User: The target is a conserved domain protein from Sutterellaceae: MAWKKMTKSSVLKRQQAETMFAEGFGPHKVSKSLKVNFHTVRDWQTAFIAKRECRNQGNTLINRTLAMNLFSCGYGYRTVSRVLRLSSIWLSRDWARQHRKLLIMQARKNKRSKK

The starting design is a 70-residue minibinder: SSMTVEEFKAELRELIEKVKEAESEEEVNELIKETSDLVRYMKNDSELRKNETIKELIIEVVKLLPAKVE

Backbone model:
């Protein structure tokens, strides 16, 4: 099988696709929006997920700590996923849920401390 | 009394420069801890936590830190 190098136009479209994947768009939407063959987009998505899962496995505690800092500033899970370049927007959503639980626990602790 | 908005911004700008200059994993881990401490301080101050420039500076720190551990 011959090796195929990407052109400059394909490199730009792949970068745009990766931005869309980071925001939670599926490959069908990306294929239609960028006018790129669906099979090619699926291959790009698979590589994107694998790359970010490898990165995230090594940095999960760090990324979660930074995510909690961003949630504390009032940012939503979509922004956090984009800023931290997470492999899955659902990981960010799960961490946002955890942060809300921590806020509730802290509020209950603060009420008990104020008499 | 607590830090003013301008003093806190200066702390964040200094932190951004430290992140840019960091070269080791240990330095990065310490800067992540400093970031978390500053965010905790900000949350406990109504003027700091509603300031949009402070939030933007925190975003800048958080964007730079993951790149250092790649």
């Amino acid at each position: 099988m011959a090796w195929k190098k990407m052109t400059k136009s394909s490199v730009l479209k792949r970068q745009q696709a990766e931005t869309m994947f980071a925001e939670g768009f599926g490959p069908h939407k990306v294929s239609k929006s960028l006018k790129v063959n669906f099979h090619t987009v699926r291959d790009w998505q698979t590589a994107f997920i694998a790359k970010r899962e490898c990165r995230n496995q090594g940095n999960t505690l760090i990324n979660r700590t930074l995510a909690m800092n961003l949630f504390s500033c009032g940012y939503g899970y979509r922004t956090v996923s984009r800023v931290l370049r997470l492999s899955s927007i659902w990981l960010s959503r799960d961490w946002a849920r955890q942060h809300r639980k921590l806020l509730i626990m802290q509020a209950r602790k603060n009420k008990r401390s104020k008499k | 009394s607590s830090m003013t908005v301008e003093e806190f911004k200066a702390e964040l700008r200094e932190l951004i420069e430290k992140v840019k200059e960091a070269e080791s994993e240990e330095e990065v881990n310490e800067l992540i801890k400093e970031t978390s401490d500053l965010v905790r301080y900000m949350k406990n101050d109504s003027e700091l936590r509603k300031n949009e420039t402070i939030k933007e500076l925190i975003i800048e720190v958080v964007k730079l830190l993951p790149a250092k551990v790649e």

Where do they meet?

Expert: Binder helices 2 and 4 lie against a mostly helical site. The target offers a nonpolar surface through I62, L66, L70, C73, Y75, V83 and L84, along with the polar N69. All structures and effects here come from comparing computed predictions, not from measurement. Each variant is made from the best design so far, the template, and judged against it.

User: How does I58V+L65V look for binding?

Expert: Unremarkable, with predicted binding about unchanged. Both swaps shorten nonpolar side chains on helix 4, yet V58 still rests on target C73 and V65 on target L66. The template stays as it is.

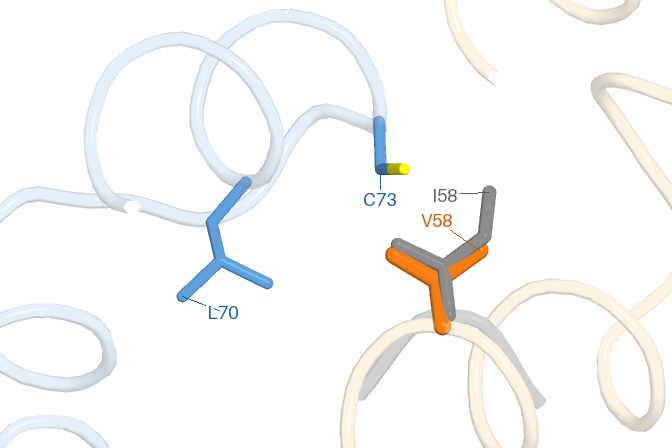
I58V beside target L70 and C73, with the old side chain gray, the new one orange and target residues blue. Throughout, dashed lines are the polar contacts of just the one model drawn; only those that persist from model to model count as bonds in the text.

User: How would you describe the impact of I58V+L65I?

Expert: Positive, according to the prediction, and this variant becomes the template. The partners are still target C73 and L66. Only position 65 differs from the previous variant, so isoleucine, one carbon larger than valine, may fit better against target L66.

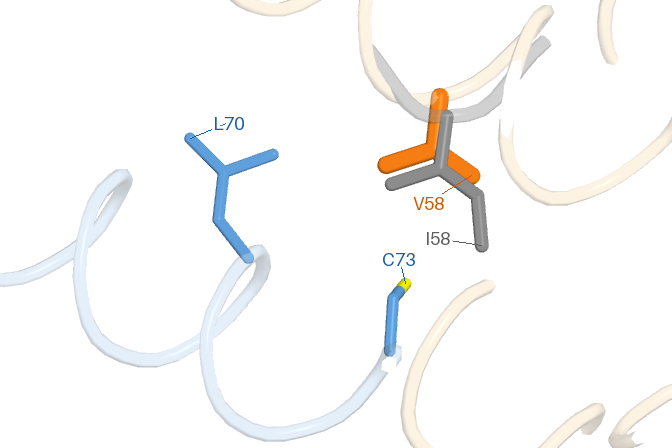
I58V with target L70 and C73.

User: Is V58F+K63F bad news for binding?

Expert: Yes, it is predicted to be very bad news. In the template, V58 sits against target C73 and K63 against target V83. With two phenylalanines, the binder has no reliable placement. The rings may crowd helix 4 off the surface, but neither can be blamed individually.

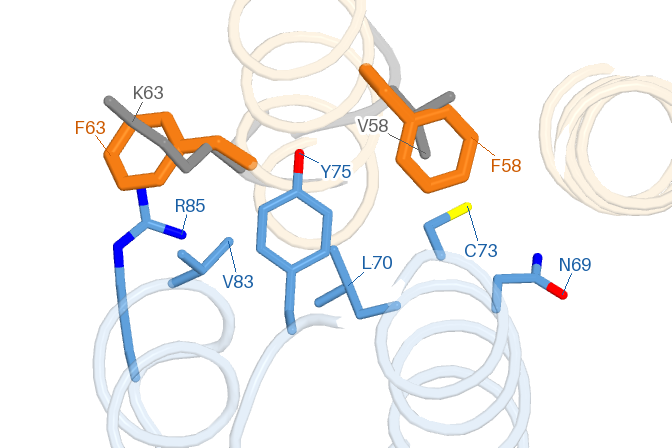
V58F+K63F among target N69, L70, C73, Y75, V83 and R85.

User: How does V69D look?

Expert: Very poor; modelled binding deteriorates sharply. Binder V69, at the end of helix 4, makes a backbone hydrogen bond to target R55, while the variant finds no dependable pose. Aspartate has the same backbone, so the likelier trouble is its charge near target I62, which the valine touches in the starting design.

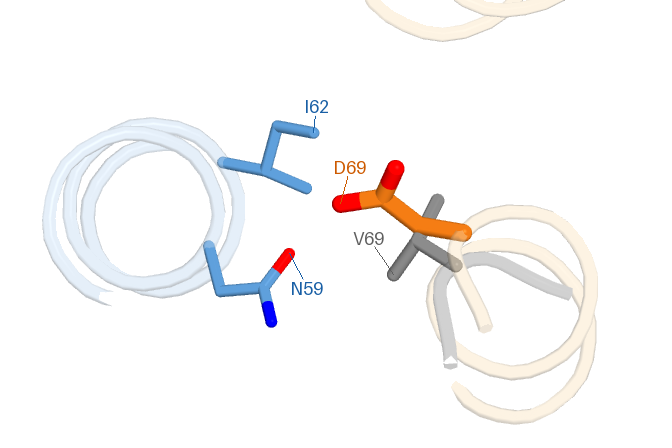
V69D near target N59 and I62.

User: What is the impact of E56I+I59A?

Expert: Strongly negative, as computed. On helix 4, E56 only grazes target Y75, whereas I59 lies against both Y75 and V83 of the target. The variant cannot be placed with confidence. Cutting I59 back to a methyl group is the more obvious suspect, though the swaps are not tested separately.

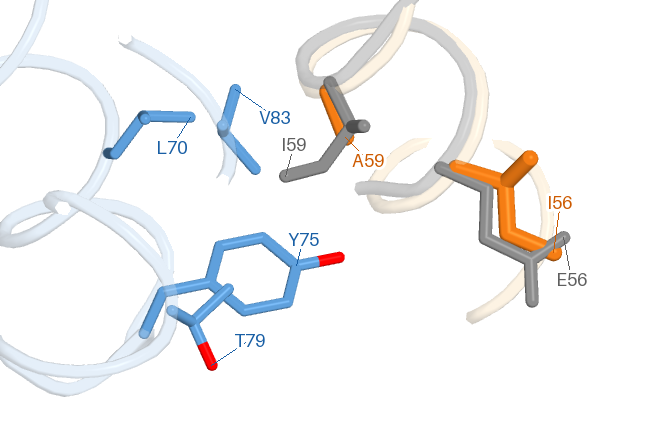
E56I+I59A laid onto the template's pose, with target L70, Y75, T79 and V83.

User: Is S36A bad news?

Expert: Yes, expected binding is far worse, and the pose becomes uncertain. S36 on helix 2 forms a hydrogen bond with target N69. Alanine lacks only the hydroxyl, which suggests that this small polar link matters greatly in positioning the helix.

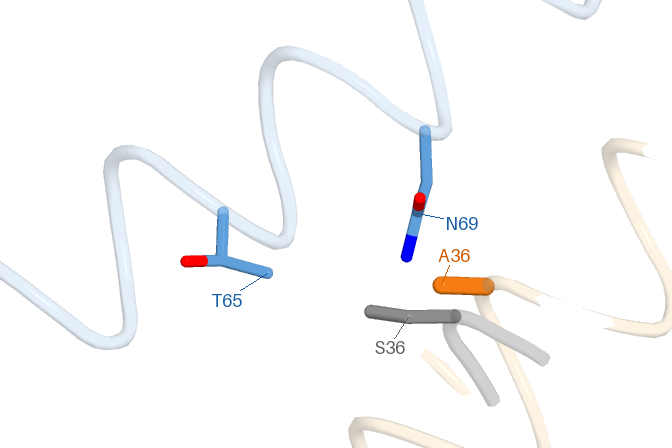
S36A facing target T65 and N69.

User: How does E70D look for binding?

Expert: Unremarkable; the prediction hardly moves. E70, the binder's last residue, touches target R55 and makes a backbone hydrogen bond to it. Aspartate keeps the contact and the negative charge but loses the bond, which seems to matter little at this loose end. The template keeps E70.

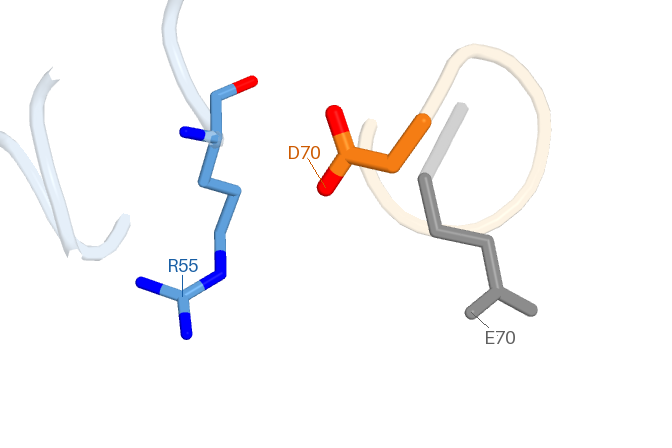
E70D beside target R55.

User: How would you describe the effect of K55V?

Expert: Heavily negative in the prediction. K55 on helix 4 lies along target C73 and Y75 and has a backbone hydrogen bond to the tyrosine. With valine, no convincing pose emerges. Lysine's long carbon chain can serve as a packing surface, and a short, branched side chain probably lacks the reach.

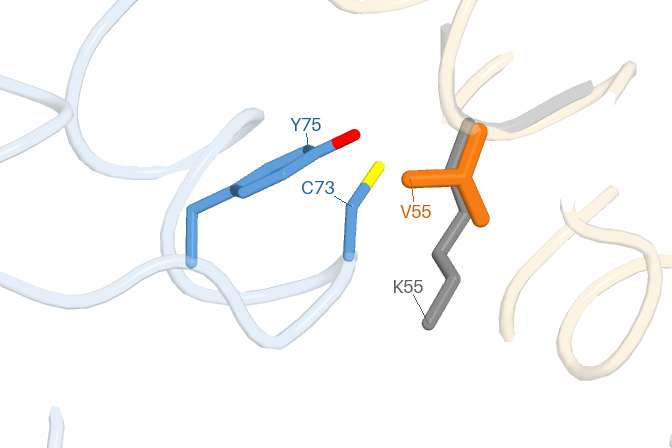
K55V laid onto the template's pose, with target C73 and Y75.

User: Does I32E spell trouble for binding?

Expert: Yes, serious trouble is predicted. I32 on helix 2 meets target I62 in a purely nonpolar pairing, and the glutamate variant has no trustworthy placement. Burying a carboxylate there would presumably strip away its water without supplying a polar partner.

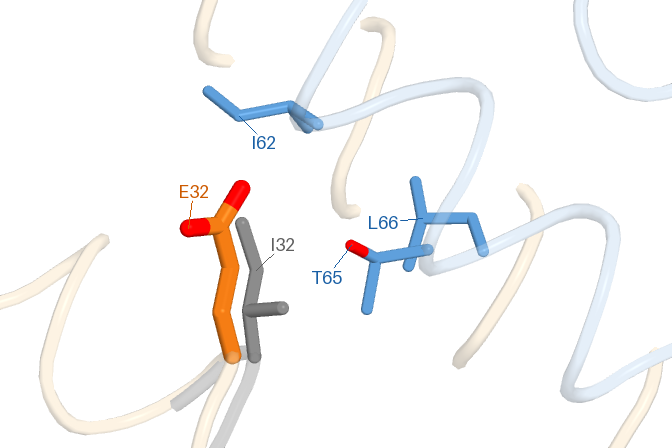
I32E laid onto the template's pose, with target I62, T65 and L66.

User: How does S36N+V69I look?

Expert: Poor; computed binding deteriorates. The template has S36 hydrogen-bonded to target N69 and V69 making a backbone bond to target R55, but the variant's pose is too uncertain to say whether either survives. Asparagine can form hydrogen bonds yet may be the wrong length here, and the bulkier isoleucine could also contribute.

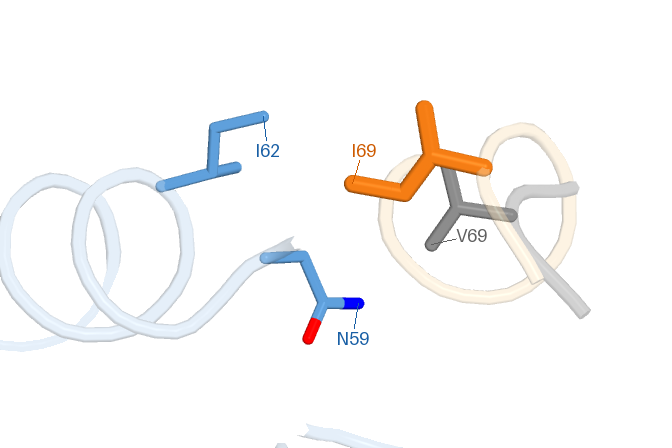
V69I near target N59 and I62.

User: What impact does P66K have?

Expert: A strongly positive one, as modelled, and this variant becomes the template. P66 on helix 4 simply rests on target L66. Lysine instead forms hydrogen bonds with target N63 and the backbone of target L84, and lies against that leucine too. Elsewhere, binder E70 gains a salt bridge to target R85 and binder I32 touches target T65, while binder V62 loses contact with target L84. The gain plausibly comes from a long side chain delivering a donor to polar groups, and removing proline may also ease the helix.

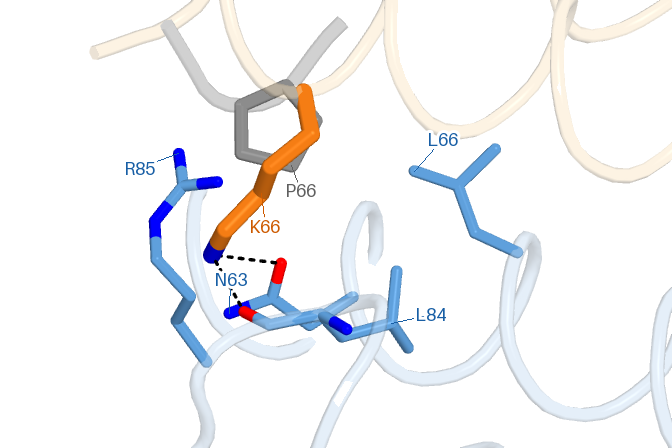
P66K among target N63, L66, L84 and R85.

User: Is V62F bad news?

Expert: Yes, predicted binding falls steeply. V62, midway along helix 4, sits against target L66 and L70. Phenylalanine keeps both and adds target N69, and binder I59 picks up target V83. However, binder I32 loses target I62 and T65, binder K55 loses target C73, and binder K63 comes close to the like-charged target R82. The ring seems too large for this central spot, disturbing contacts on both helices.

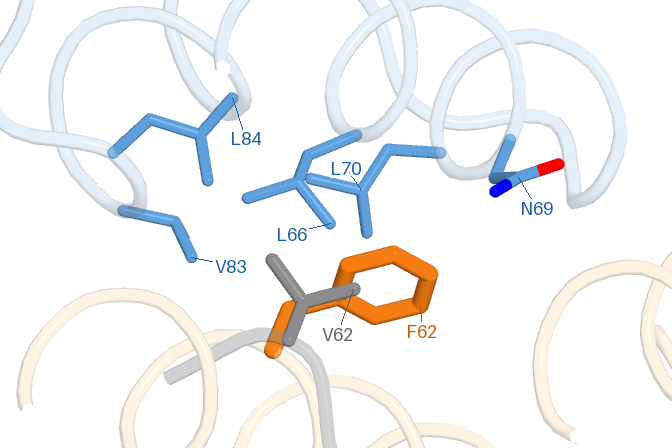
V62F with target L66, N69, L70, V83 and L84.

User: How does V39S look for binding?

Expert: Poor; binding is expected to weaken. In the template, V39 on helix 2 touches target N69 and C73. Serine keeps only the first, and a new contact between binder K43 and target L103 does not make up the difference. A small polar group probably covers the cysteine less well than valine's methyl groups do.

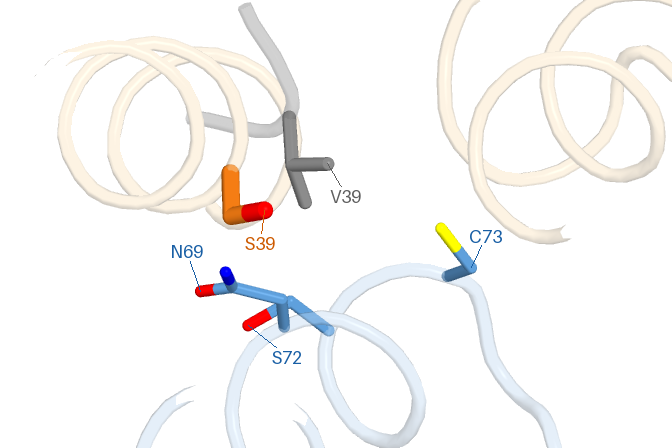
V39S facing target N69, S72 and C73.

User: How would you describe the impact of M42H+K63L?

Expert: Negative, going by the prediction. M42 on helix 2 reaches target C73, whereas histidine makes no lasting contact with the target. On helix 4, leucine touches target V83 just as K63 does. Losing the flexible, nonpolar methionine is the visible cost, but removing the lysine could matter too.

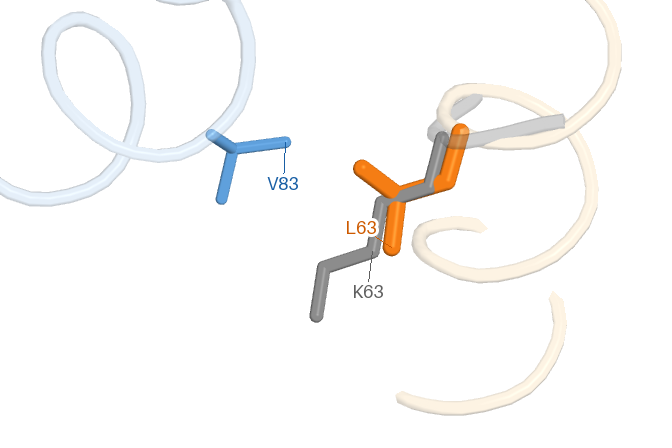
K63L beside target V83.

User: Is V62K+K66V bad news for binding?

Expert: Yes, modelled binding is much worse, and the binder adopts a different pose. Position 62 leaves target L66 and L70, position 66 gives up its hydrogen bonds to target N63 and L84, and both end up on target Y75, where K62 makes a backbone hydrogen bond. The pair puts a charge on a nonpolar patch and takes a donor away from polar partners; either could drive the move.

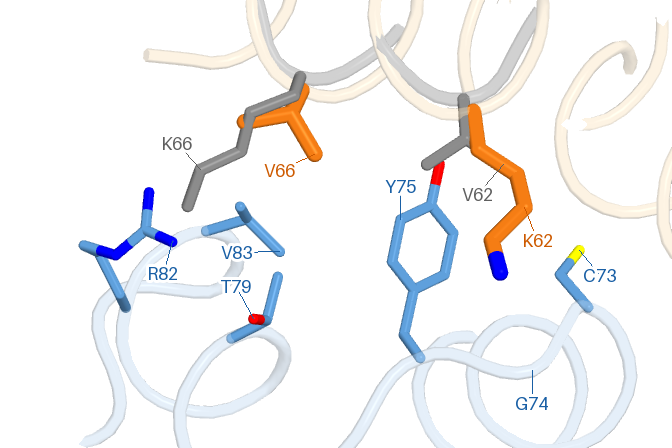
V62K+K66V with the old binder laid onto the new pose, near target C73, G74, Y75, T79, R82 and V83.

User: How does K66W look?

Expert: Poor; predicted binding declines. Tryptophan spreads over target N59, I62, N63, L66 and L84 and keeps the bond to the L84 backbone, while binder I59 gains target L70. Gone are lysine's charge and its hydrogen bond to target N63. That polar fit appears to be worth more here than broader coverage.

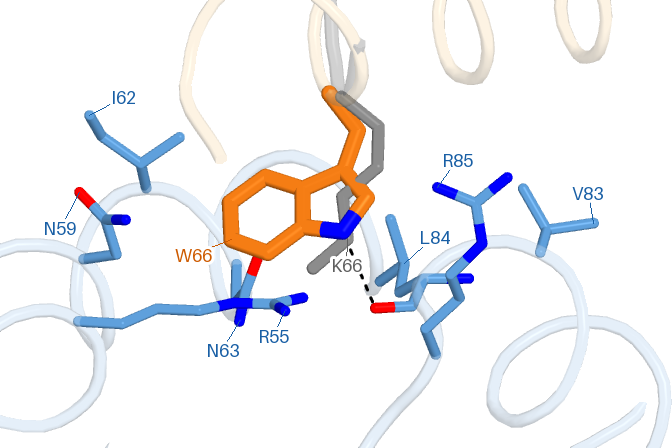
K66W among target R55, N59, I62, N63, V83, L84 and R85.

User: What is the effect of I59M on binding?

Expert: Positive, as computed, so the swap joins the template. Beforehand, I59 on helix 4 leans only on target Y75, whereas methionine spans target L70, Y75 and V83. Its longer, unbranched chain likely bends to fit among these nonpolar residues.

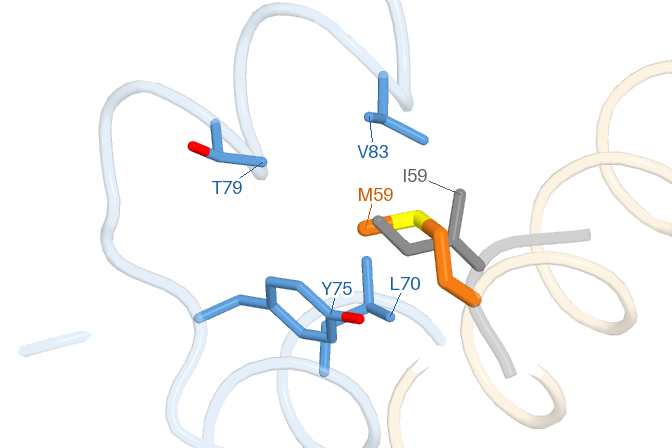
I59M with target L70, Y75, T79 and V83.

User: Is K43M+E70Q bad news?

Expert: No, the prediction is neither good nor bad, and the template stands. On helix 2, methionine touches target S72 as K43 does. Glutamine gives up E70's salt bridge and only brushes target R85, while binder K66 gains a contact with that arginine. The bridge may contribute little, or the changes may offset each other.

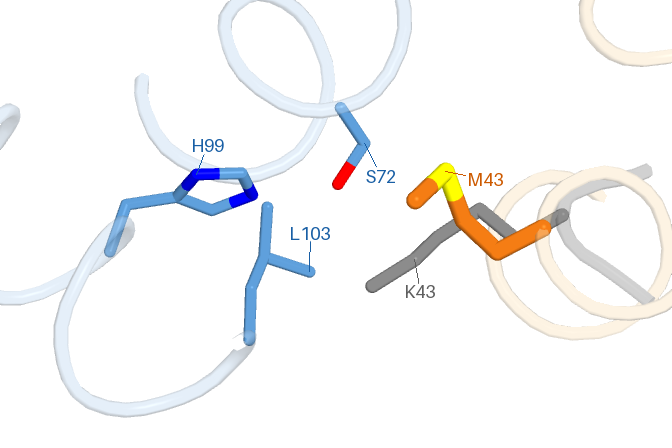
K43M near target S72, H99 and L103.

User: Which design comes out best overall?

Expert: The one carrying I58V+I59M+L65I+P66K. It is predicted to bind far better than the starting design, with a confidently modelled interface.

Its sequence is: SSMTVEEFKAELRELIEKVKEAESEEEVNELIKETSDLVRYMKNDSELRKNETIKELVMEVVKLIKAKVE

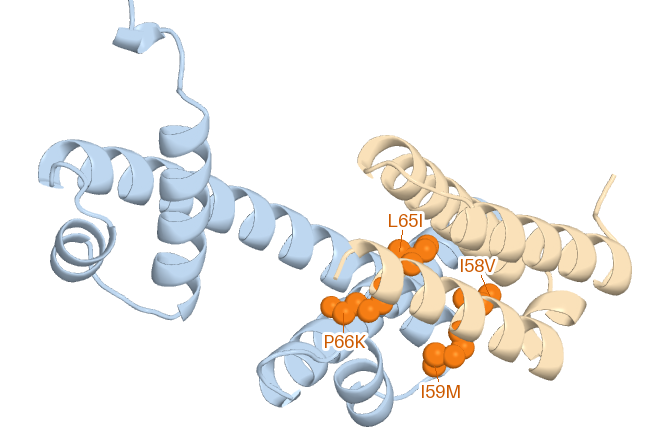
The whole final complex, with the target pale blue, the binder pale orange and side chains that differ from the start as orange spheres.

User: What does this target want from a binder?

Expert: The predictions favor moderately sized nonpolar side chains along helix 4: valine at 58 on target C73, methionine at 59 across target L70, Y75 and V83, valine at 62 on target L66 and L70, and isoleucine at 65 on target L66. They also favor nonpolar cover from binder I32 and V69 on target I62, from binder V39 near target N69, and probably from binder M42 on target C73.

The preferred polar residues have specific partners: serine at 36 bonds to target N69, lysine at 55 stretches along target C73 and Y75, and lysine at 66 reaches target N63 and the L84 backbone. Binder positions 43 and 70 look more forgiving.

The predictions argue against acidic residues at binder positions 32 and 69, large rings at 62 and 66, serine at 39, a short side chain at 55 and losing the hydroxyl at 36. Paired swaps also cast doubt on phenylalanines at 58 and 63, alanine at 59 and lysine at 62. Overall, they favor matching each side chain's size and polarity to its patch over simply touching more of the target.